# Design review: a minibinder against a B box-type domain-containing protein

The surface that the binder covered was made mostly of loops, bordered by a helix and a short strand. It mixed charged side chains with exposed backbone and a few hydrophobic and aromatic residues. The target was a B box-type domain-containing protein from Bacteria candidate phyla, possibly just one domain of it, and the binder had 64 residues and three helices. All structures and binding changes here came from computational modelling, and none was measured.

Target sequence: MKTQTNSMKYEGQCRFCKEDFTKRQIANHLDVCQKRERKENIRNLRLRIADPYMKNFWLIAEANKQAVFRDLDNLIRDVWVECCGHLSLFGGYGSETGKARIIWDTMNPGDNLNYIYDFGSSTELIVEVLGYSTHQLSGKKKIEIVARNYLPISNCAKCSKQATRICAACGEDAFTLACDECALKYHNEENKKEEHYLLPLANSPRAGVCGYEPTGSLDKLF

Starting binder: MSDPMFPVALGIVRRGLASPPDSPDAADVRDLIRELRRDAARGNPEIARYLELLEEEADRQLAQ

Here is the predicted structure of the unmutated complex.
């Protein structure tokens, strides 16, 4: 898994050709990717799911005309947010979008919709319709991820190697990101187990939150 | 505990109970109950409590 080299460009990968694209470039590439099958009568929605604050985190999904918001919620939970079971919501209080609703009937290109998972320690995302796609979805899927960001720059605070762990308990000290070696040395459970809460570093805006651990399902696609 | 999500869940239930059984609003209630049962099975006690409160509200709305 590659790491972003310039956070201002938010680099990522097309699932099909495996080549590098920026967040701005990826939708145009997906329109013309030579590794993708087109079908004359197919029209799917292309969605971006992104963190509005940590802008390095973005996914592109494509959804057919049968996909409902429950399918999108399941996808987001599977790849980015599910930790221990929490409610999620599309839209705002008093104006929520029901998860049994068909996405195609509800959103048009240019529309966006808020998403929140876990109201105590929330992960907030924006779902935006970027346009349409004429490409065939894999197998019998109603919705699938077609592109994602590379791991944001995440160096160990102590030694500058690639971090592999995040400590949810280390407070204001910048030593929250650690490589394996520094995690063993400085976040060791022998001292005080309750004062260190090491989690795997995940390519997800939920890393370090509520015991989140990655499923690896997204990595298998890329 | 005052959870900002519970009023949203309650609104979904009230709208669906006031709607025809084959409507999108009624389908949203069925989806919400399935979500809550799945989340409660993961061991979240707040979700189990929400299920109880929502079932009580549904009973109140259906009764005279």
């Amino acid at each position: 898994m590659k790491t972003q080299t310039n956070s201002m460009k938010y680099e990522g990968q097309c699932r099909f050709c495996k080549e590098d694209f920026t967040k701005r470039q990826i939708a145009n590439h997906l329109d013309v990717c030579q590794k993708r099958e087109r079908k004359e009568n197919i029209r799917n929605l292309r969605l971006r799911i992104a963190d509005p604050y940590m802008k390095n985190f973005w996914l592109i999904a494509e959804a057919n005309k049968q996909a409902v918001f429950r399918d999108l919620d399941n996808l987001i939970r599977d790849v980015w947010v599910e930790c221990c079971g929490h409610l999620s919501l599309f839209g705002g209080y008093g104006s929520e979008t029901g998860k049994a609703r068909i996405i195609w009937d509800t959103m048009n290109p240019g529309d966006n919709l808020n998403y929140i998972y876990d109201f105590g320690s929330s992960t907030e995302l924006i779902v935006e319709v970027l346009g349409y796609s004429t490409h065939q979805l894999s197998g019998k899927k109603k919705i699938e991820i077609v592109a994602r960001n590379y791991l944001p720059i995440s160096n160990c605070a102590k030694c500058s190697k690639q971090a592999t762990r995040i400590c949810a308990a280390c407070g204001e000290d910048a030593f929250t990101l650690a490589c394996d070696e520094c995690a063993l040395k400085y976040h060791n459970e022998e001292n005080k187990k309750e004062e260190h809460y090491l989690l795997p570093l995940a390519n997800s805006p939920r890393a370090g939150v509520c015991g989140y651990e990655p499923t690896g399902s997204l990595d298998k696609l890329f | 505990m005052s959870d900002p999500m519970f009023p949203v869940a309650l609104g979904i239930v009230r709208r669906g109970l006031a709607s025809p059984p084959d409507s999108p609003d009624a389908a949203d209630v069925r989806d919400l109950i399935r979500e809550l049962r799945r989340d409660a099975a993961r061991g979240n006690p707040e979700i189990a409590r929400y299920l109880e409160l929502l079932e009580e509200e549904a009973d109140r709305q259906l009764a005279q």

Below, residues numbered up to 64 belong to the binder and all higher numbers to the target. Each variant was built on the current lead, which was at first the starting design.

1. R15H/A27M/D28N changed the binder's first two helices. R15 had formed a salt bridge with target E96, and A27 had grazed A100. D28 had lain against G98, hydrogen-bonded to the A100 backbone and paired with R101. The variant was likely a far poorer binder than the current lead. No reliable pose emerged, perhaps because two salt bridges were removed at once.

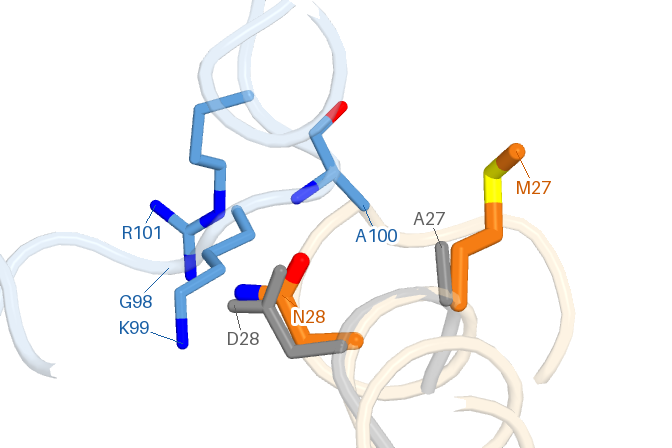
D28N and A27M, laid onto the earlier design's pose near target G98, K99, A100 and R101, with old side chains gray, new ones orange and target residues blue. Here and below, any dashes link polar atoms that lie close in one sampled model; a bond that most other predictions lack is treated as absent in the text.

2. P45E replaced a helix 3 proline that had no lasting contact with the target. This variant seemed, in the model, to bind more strongly, and it became the current lead. E45 also stayed clear of the target, and small shifts elsewhere did not explain the gain. An effect on the helix itself was possible.

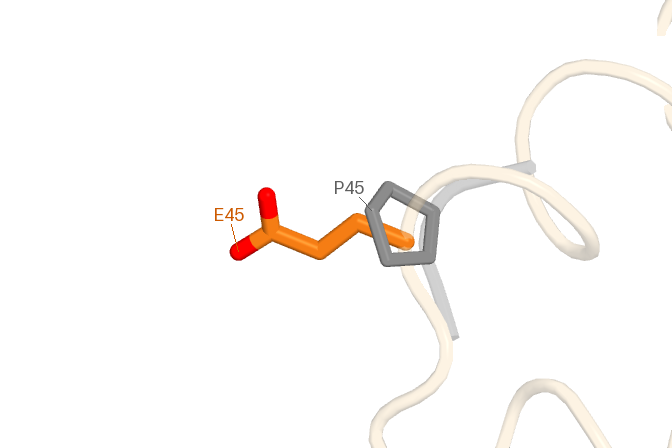
P45E, with no target residue near enough to be drawn.

3. M5E/R38E/D39G altered both ends of helices 1 and 2 that faced the target's L87 loop. M5 had packed against L87 and F119, and R38 had sat near the like-charged R70. D39 had paired with R77, touched G85 and hydrogen-bonded to the H86 backbone, but lay close to the acidic E82. This form was predicted to perform better and became the current lead. E5 kept both packing partners and added a hydrogen bond to the L87 backbone, E38 made no stable contact, and G39 only brushed C84 and G85. Binder E35 and L36 now packed against L87. Relief of charge repulsion may have helped, though no single replacement could be credited.

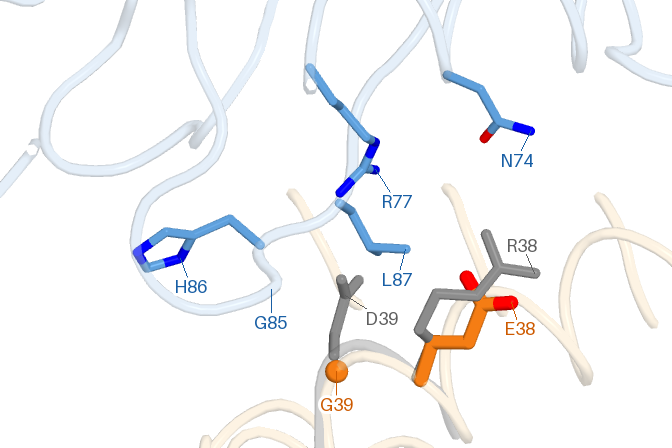
D39G and R38E beside target N74, R77, G85, H86 and L87.

4. A27V/E35K changed the alanine skirting A100 and a central glutamate of helix 2. E35 had formed salt bridges with target R70, R77 and K99, hydrogen-bonded to the S88 backbone and touched L87, with the acidic D73 nearby. The result was likely a much poorer binder than the current lead. The model found no dependable pose. A lysine among three positive side chains was the probable cause, although it was not tested alone.

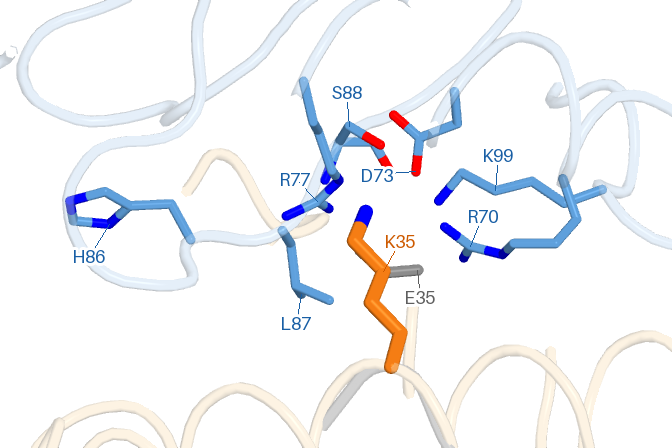
E35K, laid onto the earlier design's pose among target R70, D73, R77, H86, L87, S88 and K99.

5. D28K reversed the charge of the aspartate that had touched G98, hydrogen-bonded to the K99 and A100 backbone and paired with R101. Predicted binding was far weaker than the current lead's. K28 turned to target E96, making a salt bridge and a backbone hydrogen bond, while binder P24 and D25 lost R101. The new pairing apparently could not make up for an acid that held both the loop backbone and the arginine.

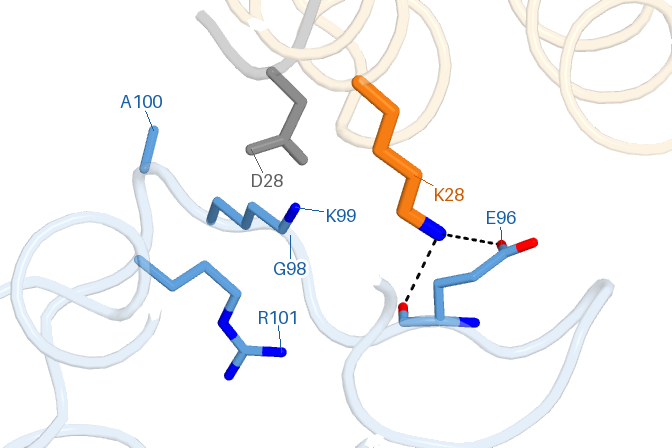
D28K with target E96, G98, K99, A100 and R101.

6. D25Y/A27V/E35M fell along helix 2, where D25 had paired with R101, A27 had grazed A100 and E35 had bridged R70, R77 and K99. This form performed much worse than the current lead in the prediction. Its placement was uncertain. Removing two acids from a basic surface was a plausible reason, and suggested that even a neutral residue could not stand in for E35.

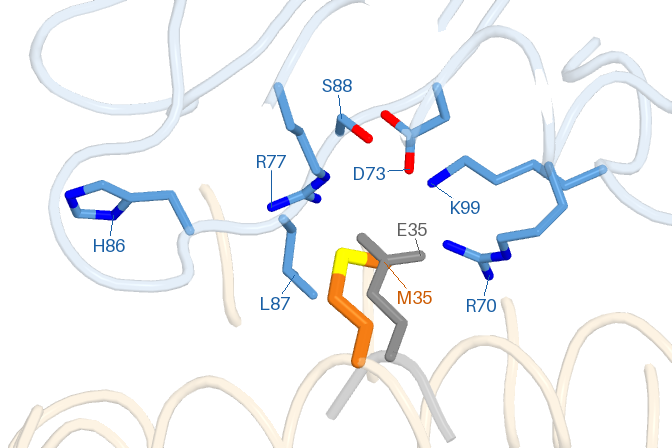
E35M among target R70, D73, R77, H86, L87, S88 and K99.

7. E5L/A9L put two leucines on helix 1. E5 had packed against L87 and F119 and hydrogen-bonded to the L87 backbone, while A9 had scarcely reached L87. The variant was likely a better binder and became the current lead. L5 gave up the hydrogen bond but kept the packing, and L9 and I47 now also met L87. Binder I12 gained contact with E96, and N44 a hydrogen bond to H86. The pair probably buried the target's exposed leucine more fully.

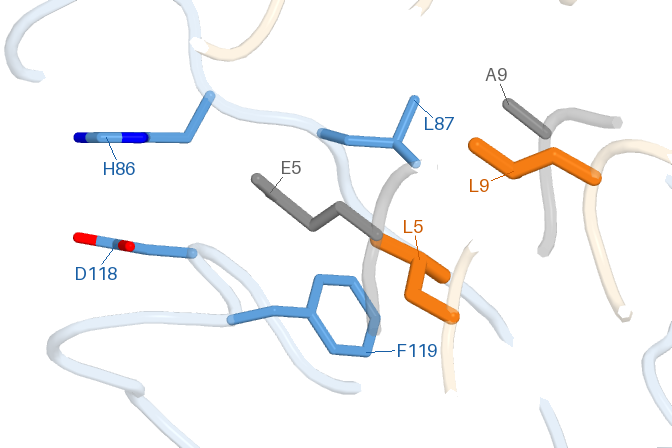
E5L and A9L near target H86, L87, D118 and F119.

8. V8F/P24L replaced a helix 1 valine that had rested on Y93 and E96 and a helix 2 proline that had rested on R101. The variant appeared in the model to bind far less strongly than the current lead. F8 additionally reached L89 and L24 still touched R101, but I12 lost E96 and D28 lost its hydrogen bond to K99. The bulkier side chains may have shifted the binder.

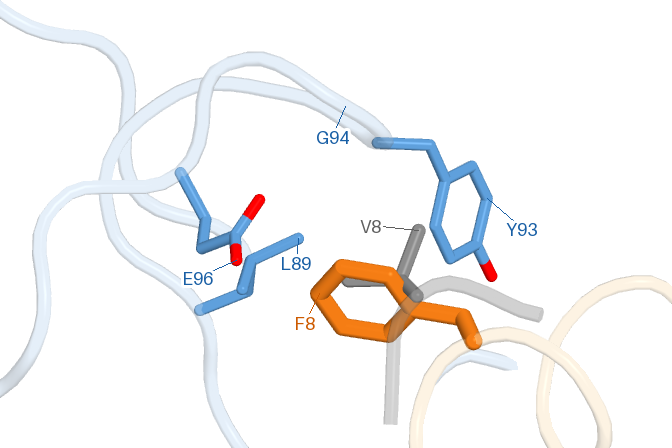
V8F with target L89, Y93, G94 and E96.

9. P24L alone replaced the proline lying against R101. Its computed performance was far worse than the current lead's, so this replacement could have accounted for the previous result. L24 kept the R101 contact, yet D28 again lost the K99 backbone. Proline often suits the first turn of a helix, and here it may have helped position the acids that followed.

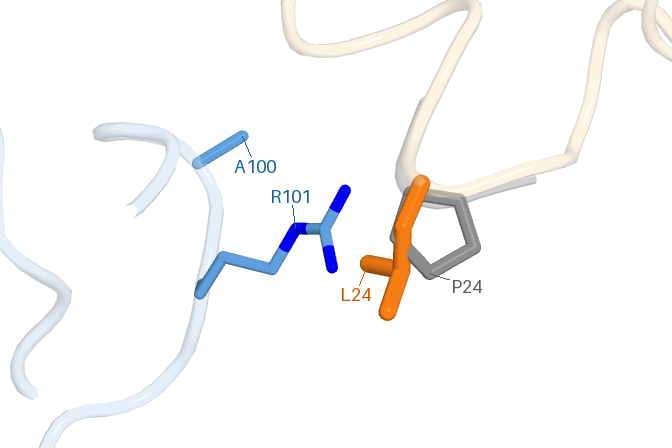
P24L beside target A100 and R101.

10. A27M/D28Y changed the alanine near A100 and the aspartate that had held the K99 and A100 backbone and R101. This was likely a far poorer binder than the current lead. M27 hardly touched A100, and Y28 lay against E96 and G98 without the old polar bonds. D25 also lost R101. As with asparagine and lysine at position 28, the missing carboxylate was the likely explanation.

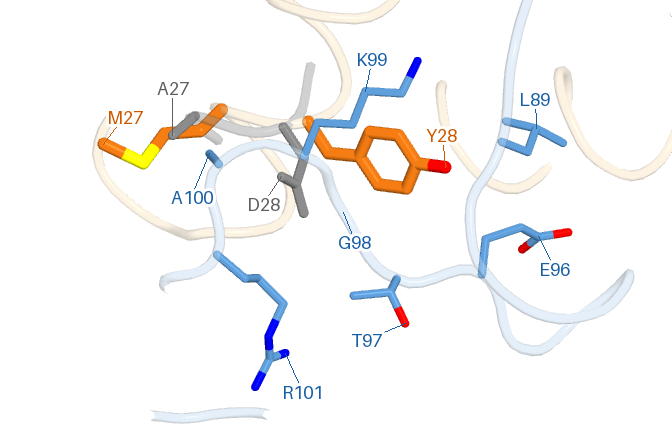
D28Y and A27M with target L89, E96, T97, G98, K99, A100 and R101.

11. L5E/V8F changed two helix 1 residues, L5 having packed against L87 and F119, and V8 against Y93 and E96. Modelled binding was much weaker than the current lead's. E5 touched only F119, without its earlier backbone bond, and F8 added L89. Binder P4 lost Y93, and the D28–K99 and N44–H86 hydrogen bonds disappeared. Glutamate had been tolerated here before, so it may have fitted poorly with L9 or F8.

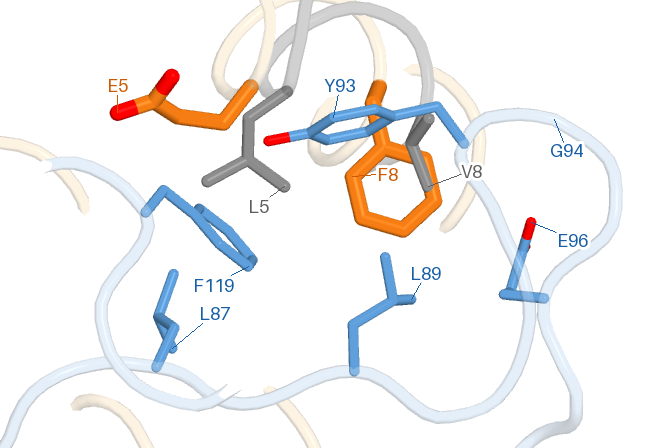
V8F and L5E near target L87, L89, Y93, G94, E96 and F119.

12. V8F/D31E/E38R involved the valine on Y93 and E96, a helix 2 aspartate paired with R70, and a glutamate with no persistent contact. This form was predicted to perform worse than the current lead. F8 added L89, and E31 kept its salt bridge while packing against R70, K99 and A100. R38 hydrogen-bonded to target N74 but sat near the positive R77. The loss of the E35–R70 and D28–K99 bonds may have outweighed these additions.

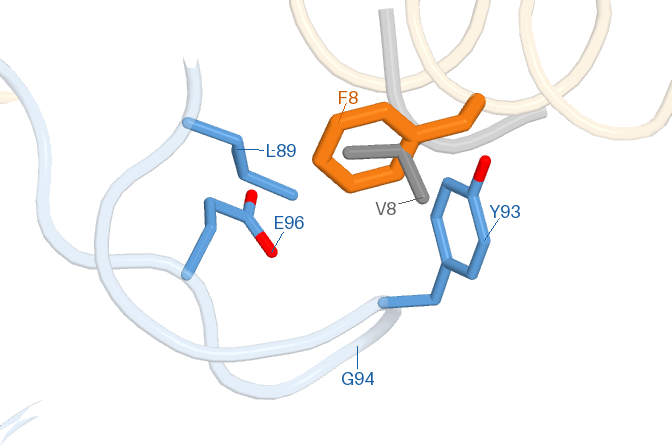
V8F alongside target L89, Y93, G94 and E96.

13. N44H replaced a loop asparagine that had hydrogen-bonded to the C84 backbone and to H86. It was likely a much poorer binder than the current lead. H44 kept the C84 bond and packed against both residues, but no longer hydrogen-bonded to H86. Binder L9 lost L87 and R42 lost E82, although Y50 gained L87. The ring probably fitted this spot less well than the small amide.

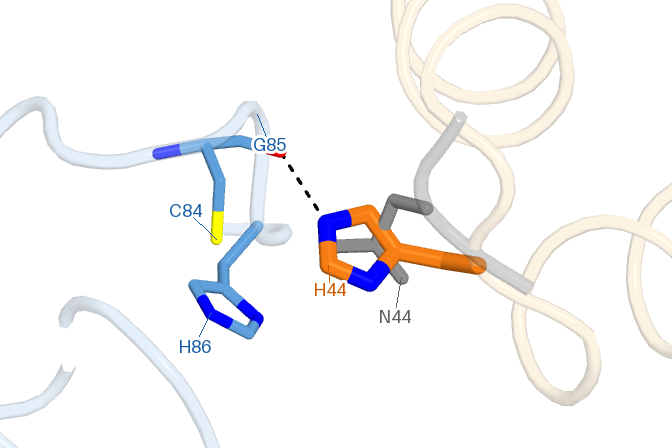
N44H with target C84, G85 and H86.

14. V8F/L54V changed the valine on Y93 and E96 and a helix 3 leucine with no regular target contact. The variant seemed, by prediction, to bind less strongly than the current lead. F8 touched only Y93 and V54 remained away from the target, while P4 lost Y93 and I12 lost E96. The ring may have pushed helix 1 outward, though altered packing within the binder was also possible.

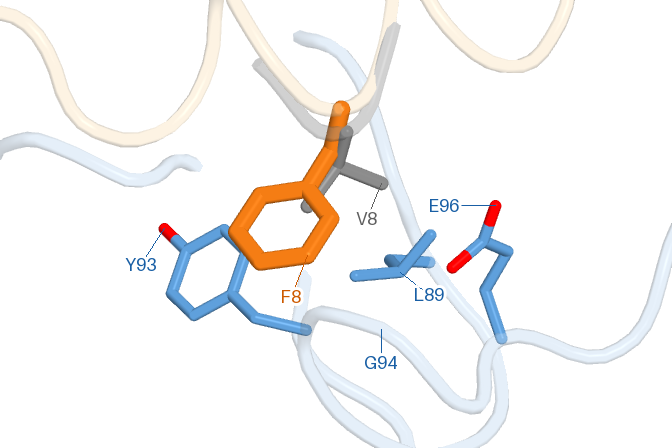
V8F near target L89, Y93, G94 and E96.

15. L5E/P24L replaced the leucine on L87 and F119 and the proline on R101. In the model this form performed far worse than the current lead. No convincing pose was found. Since P24L had been very costly alone, the share due to L5E was unclear.

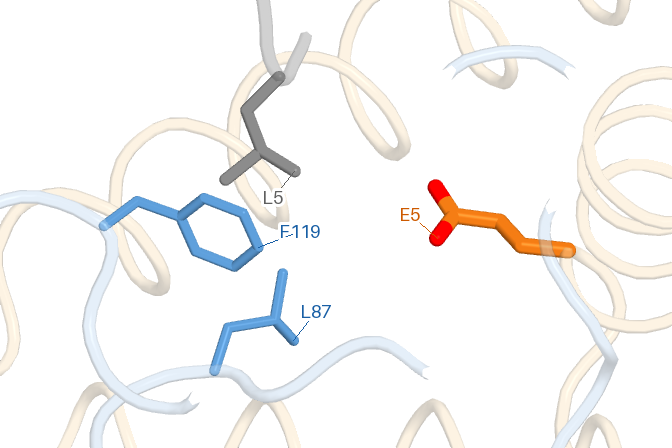
L5E, laid onto the earlier design's pose beside target L87 and F119.

16. D31E lengthened the acid that had paired with R70. The result was likely a poorer binder than the current lead. E31 retained the salt bridge and packed against R70, K99 and A100, but D28 lost its K99 hydrogen bond, as in variant 12. The extra methylene probably crowded the loop that D28 held.

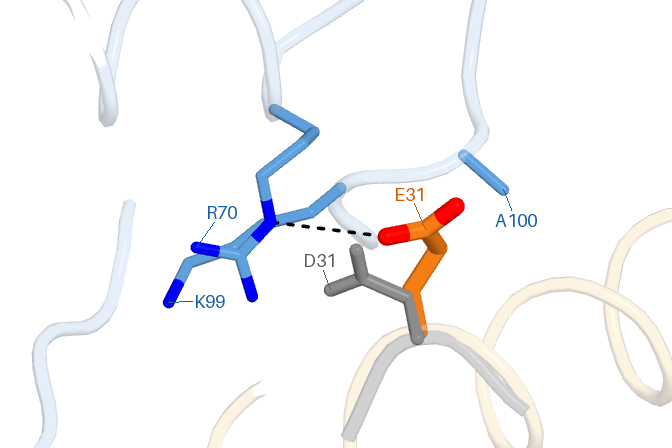
D31E with target R70, K99 and A100.

17. R15E/A27F changed the arginine paired with E96 and the alanine at the edge of A100. Binding was predicted to be weaker than the current lead's. E15 made no lasting contact and F27 only skimmed A100, while P4 and I12 lost Y93 and E96, respectively. Without the salt bridge, helix 1 may have sat more loosely.

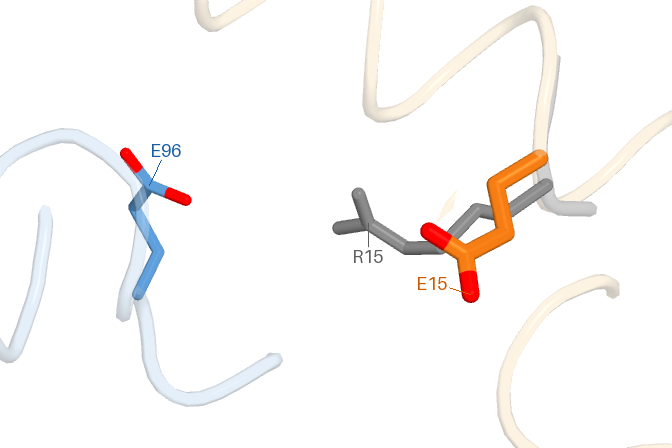
R15E with target E96.

The best design was variant 7, which carried M5L/A9L/R38E/D39G/P45E relative to the start. It was predicted to bind far better than the starting design, and its interface was modelled with confidence.

Final binder: MSDPLFPVLLGIVRRGLASPPDSPDAADVRDLIRELREGAARGNEEIARYLELLEEEADRQLAQ

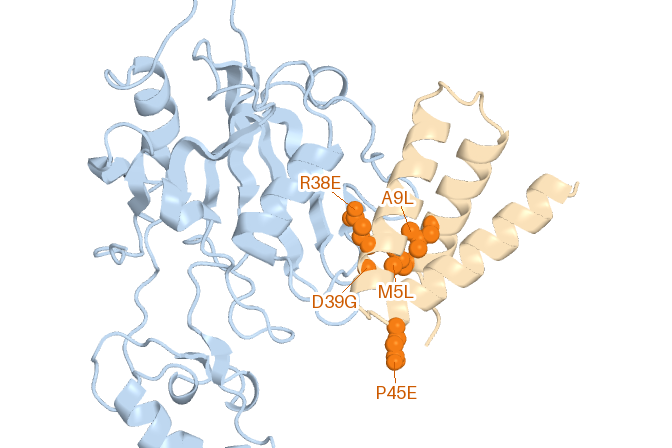
The whole final complex, with the target pale blue, the binder pale orange and the side chains that differ from the start as orange spheres.

The predictions favored a row of acids on binder helix 2: D25 and D28 at target R101, D31 at R70, and E35 among R70, R77 and K99. Aspartate suited position 28, where it also held the loop backbone, and did better than glutamate at 31. Beside this row, they favored hydrophobic cover for target L87 and F119, with L5, L9, L36 and I47 gathered around the leucine. P24 and N44 were each preferred to the one alternative tried, and R15 supplied a positive partner for E96.

The predictions argued against removing or reversing those charges, and against placing arginine at 38, near the target's own arginines, though several of these changes were tested only in combination. Phenylalanine at 8 and larger residues at 27 never appeared in an improved variant, but neither was tried alone. Added packing did not make up for a lost polar bond when D28, D31 or N44 was replaced, so the model favored short side chains that kept those hydrogen bonds in place.